The target was a bacterial deoxyuridine 5'-triphosphate nucleotidohydrolase.

Target sequence: MTQPLNPTVEIKVLDARLNEWGLPAYQSEMAAAIDLHACVDAPVAIAPGTPAQLVPAGIAVHMGNPYMAATIVPRSGLGHKKGLVLGNSIGVIDADYQGQIMVSVWNRNAPGTEPIVIQPGERIAQMMFVPVLRPVFSTVEEFSEDSERGAGGFGSTGVHHAKAGA

Starting minibinder: GGGLTPAERARQRAEDAINAARLDNTMEILREWLAEVEDLEEMLRASPEGMEEEIADAQAEIAMIRQLMRNQEVVMEMFREEVEARRRAQ

Computed backbone of the complex, before any changes:
């Protein structure tokens, strides 16, 4: 019986340079994400403190399955380009989105430090496919069972009460 | 089905192990992502004026990542239960 863990996803390659830089693929048997390459024509300098910039990833996806979505996540070992931060302009990519995947980036390093330079074809992020649960809601006046946390997840006022409210 | 051969059972176990590892790696990516955005939110709060939109965006992203982690936990539990049930039936 096929598990839902291996659905088919259609990928359109919008930038032919990906044939040289790397077509979408999992790089190891255990990988949970695929790399996204910066499909720019010239190096992009990301100076500290500037607004986030959109970097095209040169692909589009079609999942066609409402119980899954794609998300853009940081690369493993983010220290390679220390200070490069993903914006949340494309946090979760819905199953019916078919436009080019764009990676929003900005530079969190201190003012006055050197810009982060993104070269054409560099791997700048990863894409991960995740399940989307669609629960059936049962509207209640009381929960059927109290959790250990209950409604007291935030502490009460006062210092000596904060631990009791956690 | 009507009983797997020893070779088919071994293949199924290997596939189960691979899928379990992939599910764990997804959670690890989500944890790292959450930590990075939480650190970013802290930095933005310490920044000069004009960061209110960026802070709100970070907060929304944190909420989204936490929801993805909750969904992932459910999928991991369902997968574990399915594997256990299958092995009890063997």
């Amino acid at each position: 019986m096929t598990q839902p863990l291996n659905p088919t996803v259609e990928i359109k390659v919008l930038d032919a340079r990906l044939n040289e830089w790397g077509l979408p693929a999992y790089q190891s048997e255990m990988a949970a994400a695929i790399d996204l390459h910066a499909c720019v024509d010239a190096p992009v300098a990301i100076a500290p403190g500037t607004p986030a910039q959109l970097v095209p990833a040169g692909i589009a996806v079609h999942m066609g399955n409402p119980y899954m979505a794609a998300t853009i996540v940081p690369r493993s070992g983010l220290g390679h380009k220390k200070g490069l931060v993903l914006g949340n302009s494309i946090g979760v990519i819905d199953a019916d989105y078919q436009g080019q995947i764009m990676v929003s980036v900005w530079n969190r390093n201190a003012p006055g430090t050197e810009p982060i330079v993104i070269q054409p074809g560099e791997r700048i992020a990863q894409m991960m496919f995740v399940p989307v649960l669609r629960p059936v809601f049962s509207t209640v006046e009381e929960f059927s069972e109290d959790s250990e946390r209950g409604a007291g997840g935030f502490g009460s006022t006062g210092v000596h009460h904060a631990k009791a409210g956690a | 089905g009507g009983g797997l051969t020893p070779a088919e059972r071994a293949r199924q176990r290997a596939e189960d192990a691979i899928n379990a590892a992939r599910l764990d790696n997804t959670m690890e990516i989500l944890r790292e992502w959450l930590a990075e955005v939480e650190d970013l939110e802290e930095m933005l709060r310490a920044s000069p004026e004009g960061m209110e939109e960026e802070i709100a965006d970070a907060q929304a992203e944190i909420a989204m990542i936490r929801q993805l982690m909750r969904n992932q936990e459910v999928v991991m539990e369902m997968f574990r239960e399915e594997v256990e049930a299958r092995r009890r039936a063997q």

All structures and binding outcomes here were computed, and none were measured.

The first candidate combined L23E, I29R, L68V and V74I, and this form was predicted to grip the target less tightly than the starting design. The binder's L23 had rested on target L5, and its I29 on target V73 and M128, while L68 only grazed the target and V74 had no lasting contact. The variant could not be placed reliably. Putting charges against hydrophobic surface was a plausible cause, though no swap was tested alone.

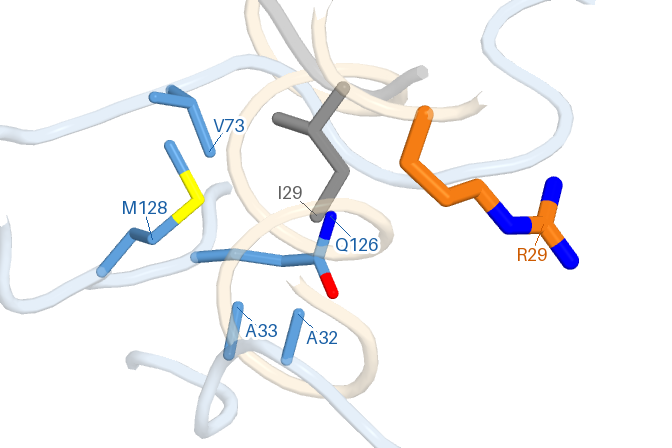
I29R laid onto the earlier design's pose, with the old side chain gray, the new one orange and target residues including V73 and M128 blue. Here and below, any dashes link polar atoms that lie close in one sampled model; the description keeps to bonds found in a majority of the models.

Carrying I18F and E82D, the next candidate was probably a weaker binder than the starting design, going by the prediction. Binder I18, on the first helix, had packed against target E29 and M30, whereas E82 had no regular partner. The larger ring may have fitted that loop poorly, but there was no trustworthy pose to confirm it.

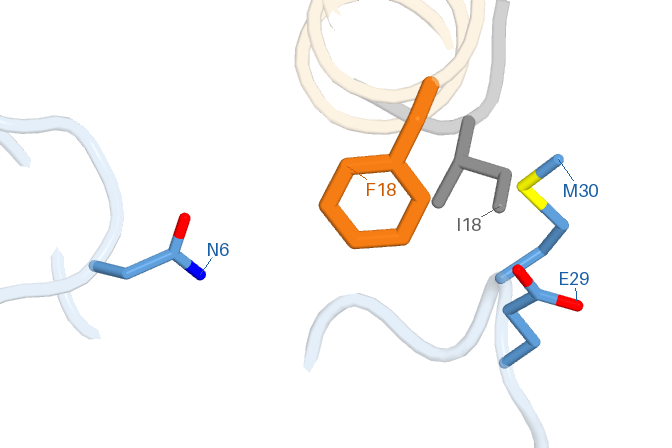
I18F beside target N6, E29 and M30.

With E36R alone, predicted binding weakened. The binder's glutamate had only brushed target P74, and the variant's placement was uncertain, so the contacts did not explain the loss. Either the reversed charge or the longer side chain could have been unwelcome.

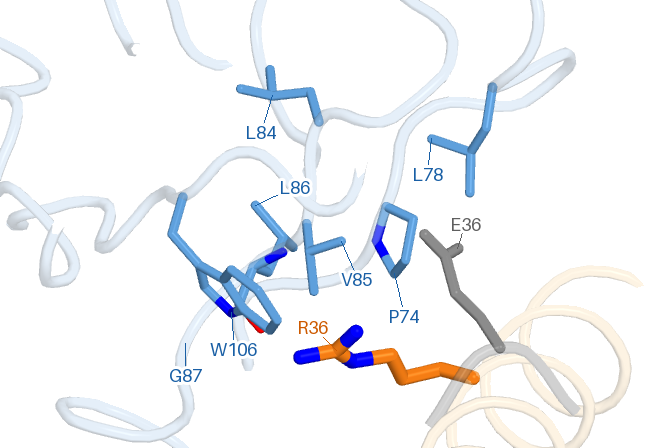
E36R laid onto the earlier design's pose, near target P74, V85, L86 and W106.

Against the target, the N71E variant was computed to perform on par with the starting design. Binder N71, on the second helix, had leaned on target L133, while the glutamate just skimmed target P131, V132 and L133. That packing apparently mattered little, and the swap was not kept.

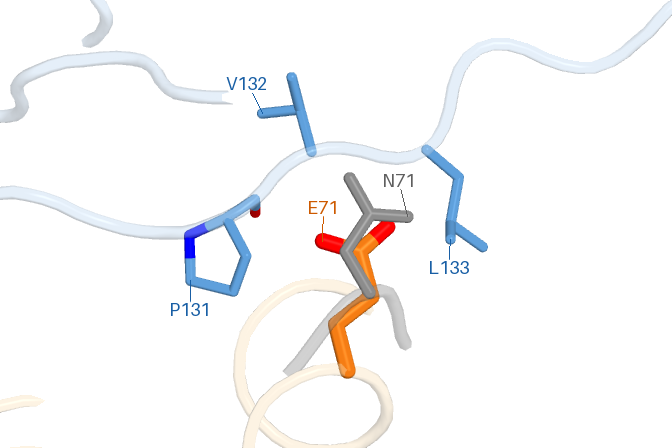
N71E beside target P131, V132 and L133.

The R22D form of the binder was expected to hold the target less tightly. R22 had hydrogen-bonded to the backbone of target E29 and lain against M30, and the variant found no dependable pose. Aspartate offers little nonpolar surface for a methionine and would bring a negative charge near E29, either of which might have hurt.

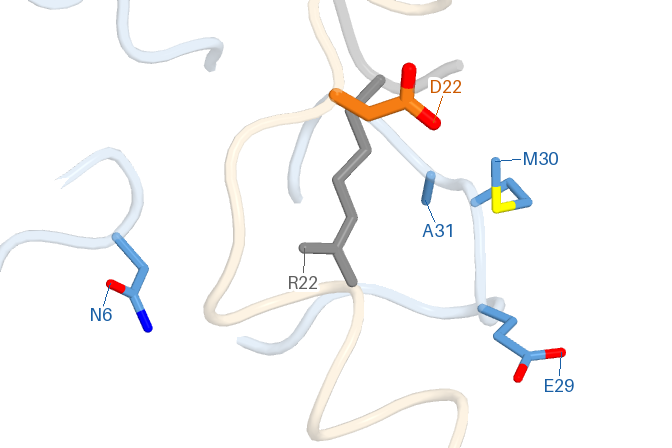
R22D with target N6, E29, M30 and A31.

A candidate carrying I18H and T26Y came out as a probably weaker binder in the modelling. Binder I18 had contacted target E29 and M30, and binder T26 had sat on target M128. The new contacts could not be read with confidence. Histidine may have been a poor substitute for an aliphatic side chain, or tyrosine too large for the threonine's space.

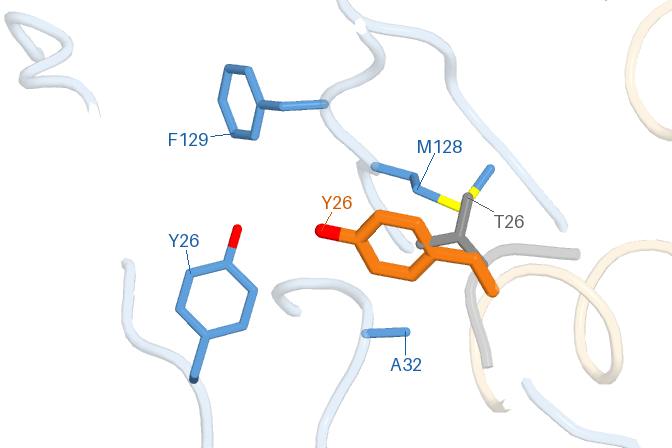
The binder's T26Y among target A32, M128, F129 and the target's own Y26.

With L23M, T26F, F79W and E82L together, computed binding fell. The binder's L23 and F79 had both packed against target L5, and T26 against target M128, while E82 made no consistent contact. No convincing pose emerged. This was another loss with an aromatic at position 26, which suggested limited room there, although the accompanying swaps could equally have been responsible.

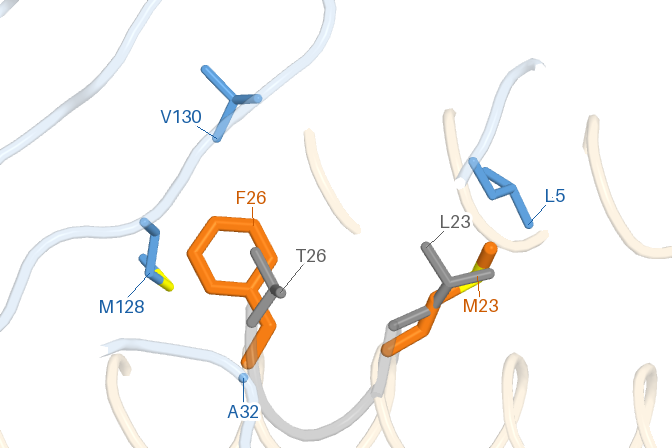
T26F and L23M near target L5, A32, M128 and V130.

The variant with N19W, E61V, N71V and F79V was predicted to perform worse than the starting design, still the best design so far. Binder N19 and F79 had met target L5, binder E61 target N88, and binder N71 target L133. Adding bulk on one side of L5 and removing it on another may have spoiled the fit, but the modelled complex was too uncertain to assign blame.

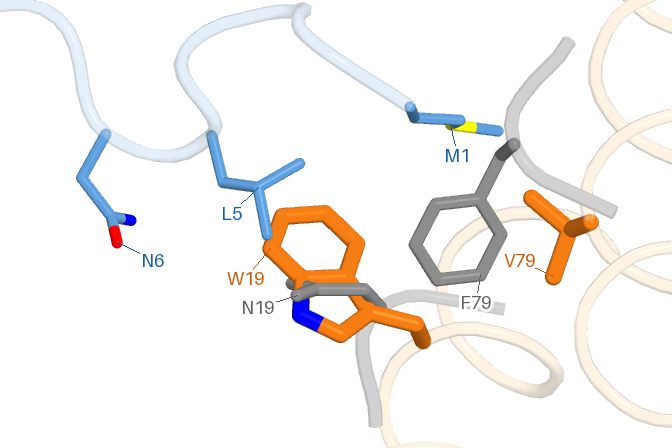
N19W and F79V around target M1, L5 and N6.

The E61K form was predicted to grip the target more tightly. On the binder's second helix, glutamate had simply rested against target N88. Lysine kept that packing and added hydrogen bonds to N88 and to the backbone of target L86 and G87. Its ammonium group can donate hydrogen bonds to carbonyl oxygens, which a carboxylate cannot, and that likely explained the gain. This candidate became the best design so far.

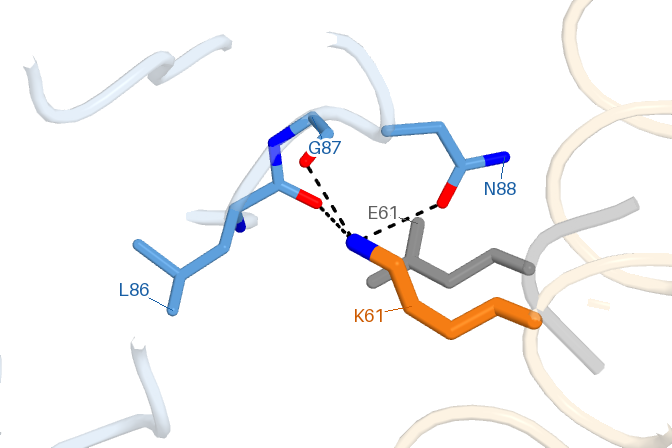
E61K beside target L86, G87 and N88.

Carrying L40A and D57E on top of E61K, the binder was expected to be far weaker than the best design so far. Binder L40 had packed against target W106 and R108, and binder D57 had touched target N88 and made a backbone hydrogen bond to it. The variant had no reliable placement. Alanine would remove much of the hydrophobic surface facing the tryptophan, a reasonable but unproven cause.

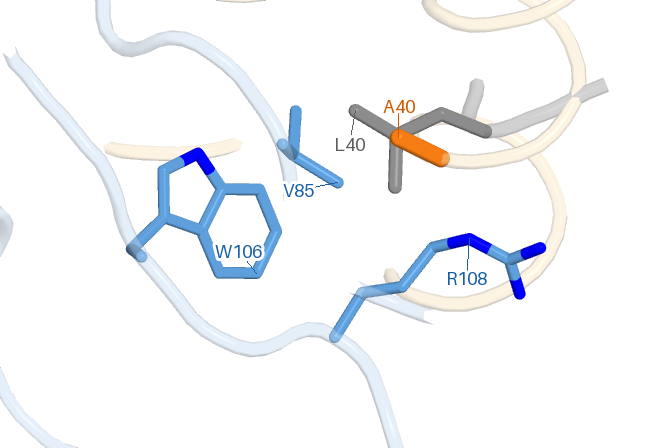
L40A facing target V85, W106 and R108.

With D39T and D57E, modelled binding weakened. Binder D39 had formed a salt bridge with target R108, whereas threonine made no persistent contact. Binder E57 retained both the backbone hydrogen bond and the packing with target N88. The lost salt bridge was therefore the likelier cause, and L40A looked more suspect in the previous candidate, although D57E was common to both losses and could not be cleared.

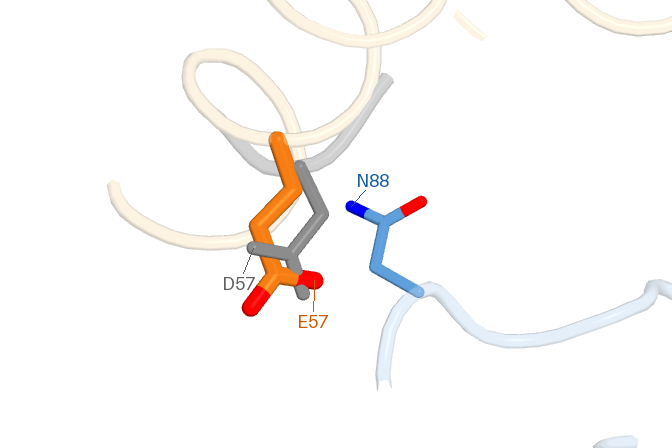
D57E next to target N88.

The E28R variant performed better in the prediction than the best design so far. Neither side chain at binder position 28 held a steady contact with the target, so direct contacts did not explain it. Elsewhere, binder E36 gained a hydrogen bond to target H80, so the charge reversal may have acted indirectly, perhaps by shifting how the first helix sat. E28R was carried forward with E61K.

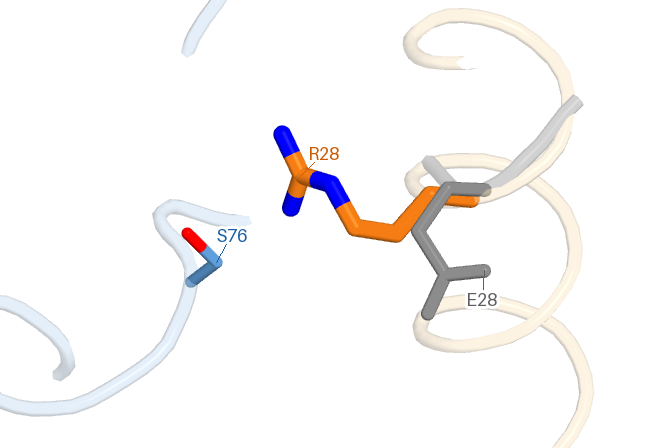
E28R with target S76.

The form bearing N25I and D39E was computed to grip far less tightly than the best design so far. Binder N25 had hydrogen-bonded to the backbone of target M30, and binder D39 had paired with target R108. An isoleucine side chain cannot make that hydrogen bond, while glutamate keeps the charge but changes the reach. Either could have mattered, and the candidate gave no credible pose to inspect.

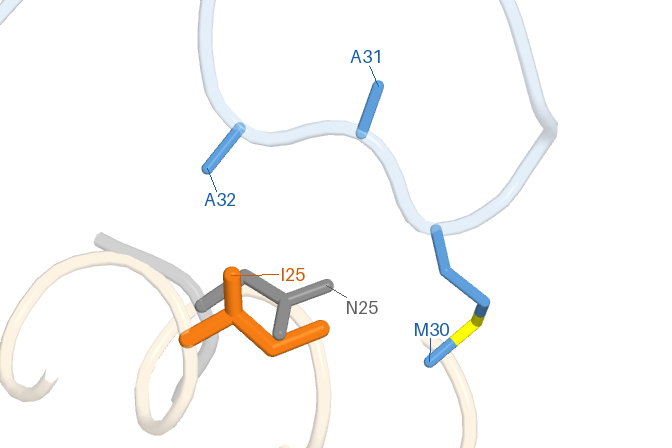
N25I beside target M30, A31 and A32.

Carrying A21G and R22I, the binder was probably stronger than the best design so far, as modelled. Binder A21 had packed against target M30, which glycine scarcely reached. Binder I22 stayed on M30 but gave up the arginine's hydrogen bond to the backbone of target E29. That bond was apparently dispensable, so the earlier R22D loss more likely reflected charge or poor packing. Isoleucine plausibly suited the methionine, but neither swap could be credited alone, and both were kept.

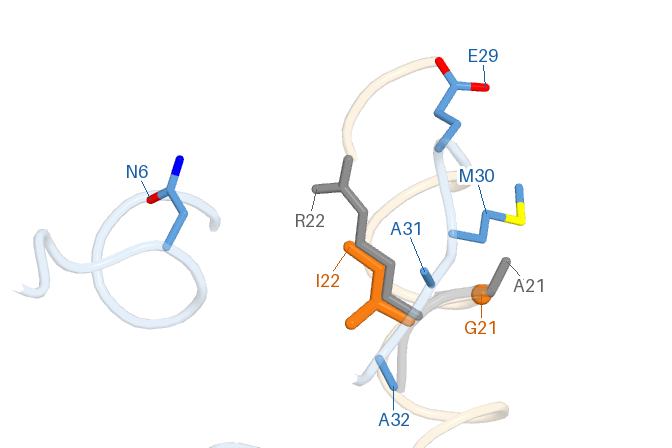
R22I and A21G near target E29, M30, A31 and A32.

With L44F and V75F, predicted binding held steady. Binder L44 had lacked a stable contact, and phenylalanine there reached target W106. Binder V75 had touched target P131, and its replacement also reached target M1 and L5. The extra hydrophobic contact brought no net benefit, for reasons the contacts did not reveal, and the best design so far stayed unchanged.

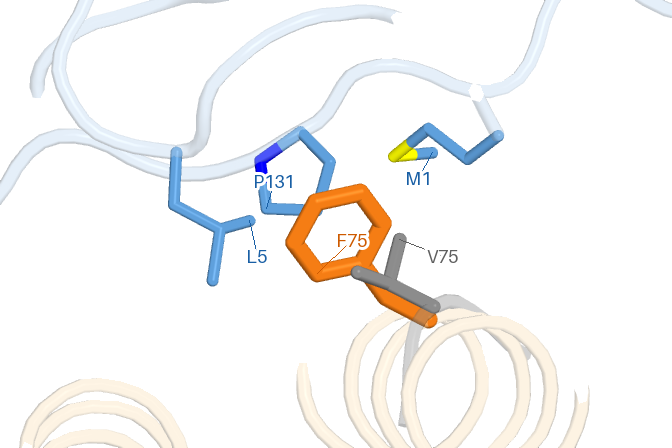
V75F among target M1, L5 and P131.

The variant combining A17D, W33Y, E53Q and V75F was predicted to outperform the best design so far. Binder Y33 lay on target V73 and P74 as the tryptophan had, and binder F75 again extended from target P131 to M1 and L5. Position 17 only grazed target M30 before and after, and position 53 still had no regular partner. Elsewhere, binder L68 gained packing against target T71. The smaller ring at 33 may have let the helices settle differently, but no swap was isolated, and all four were kept.

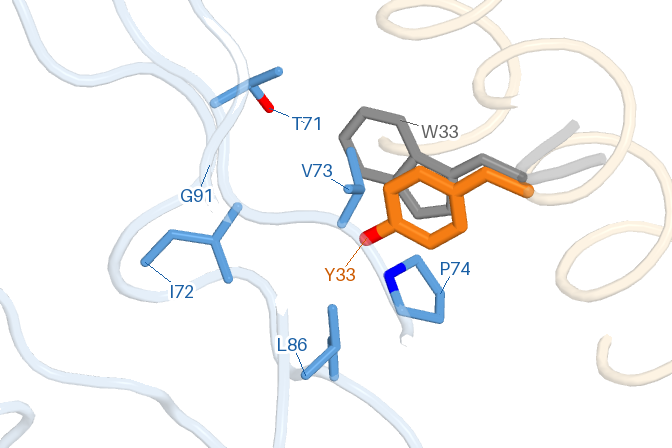
W33Y near target T71, V73, P74 and G91.

That candidate was the best overall, with predicted binding far better than the start and a confidently modelled interface. It carried A17D, A21G, R22I, E28R, W33Y, E53Q, E61K and V75F.

Final sequence: GGGLTPAERARQRAEDDINAGILDNTMRILREYLAEVEDLEEMLRASPEGMEQEIADAQAKIAMIRQLMRNQEVFMEMFREEVEARRRAQ

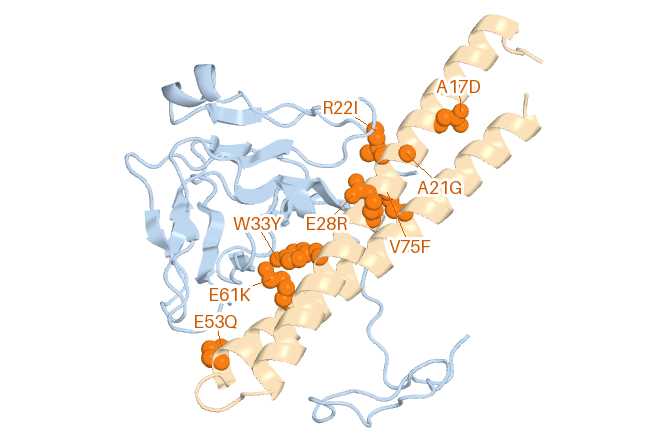
The whole final complex, with the target pale blue, the binder pale orange and side chains that differ from the start as orange spheres.

For this target, the predictions favored broad nonpolar packing supported by specific polar contacts. On the binder's first helix, that meant aliphatic I18 and I22 against the target loop around E29 and M30, compact T26 with I29 and L30 on target M128, an aromatic at 33 on target V73 and P74, and L40 against target V85, W106 and R108. On the second helix, L68 met target T71, while F75, M78 and F79 covered the target's N-terminal stretch.

Among polar positions, the clearest preference was for a lysine at binder position 61, donating to the target backbone around G87. Arginine at 28 also helped on its own, without a steady contact. The favored design retained N25 for the backbone of target M30, E36 for target H80, D39 for target R108 and D57 for target N88.

The predictions disfavored aspartate at binder position 22 and arginine at 36, each tested singly. Combined swaps gave more tentative warnings against charges at 23 and 29, rings at 18 and 26, shortening L40, and replacing N25, D39 or D57. Adding bulk to gain contacts did not reliably improve predicted binding.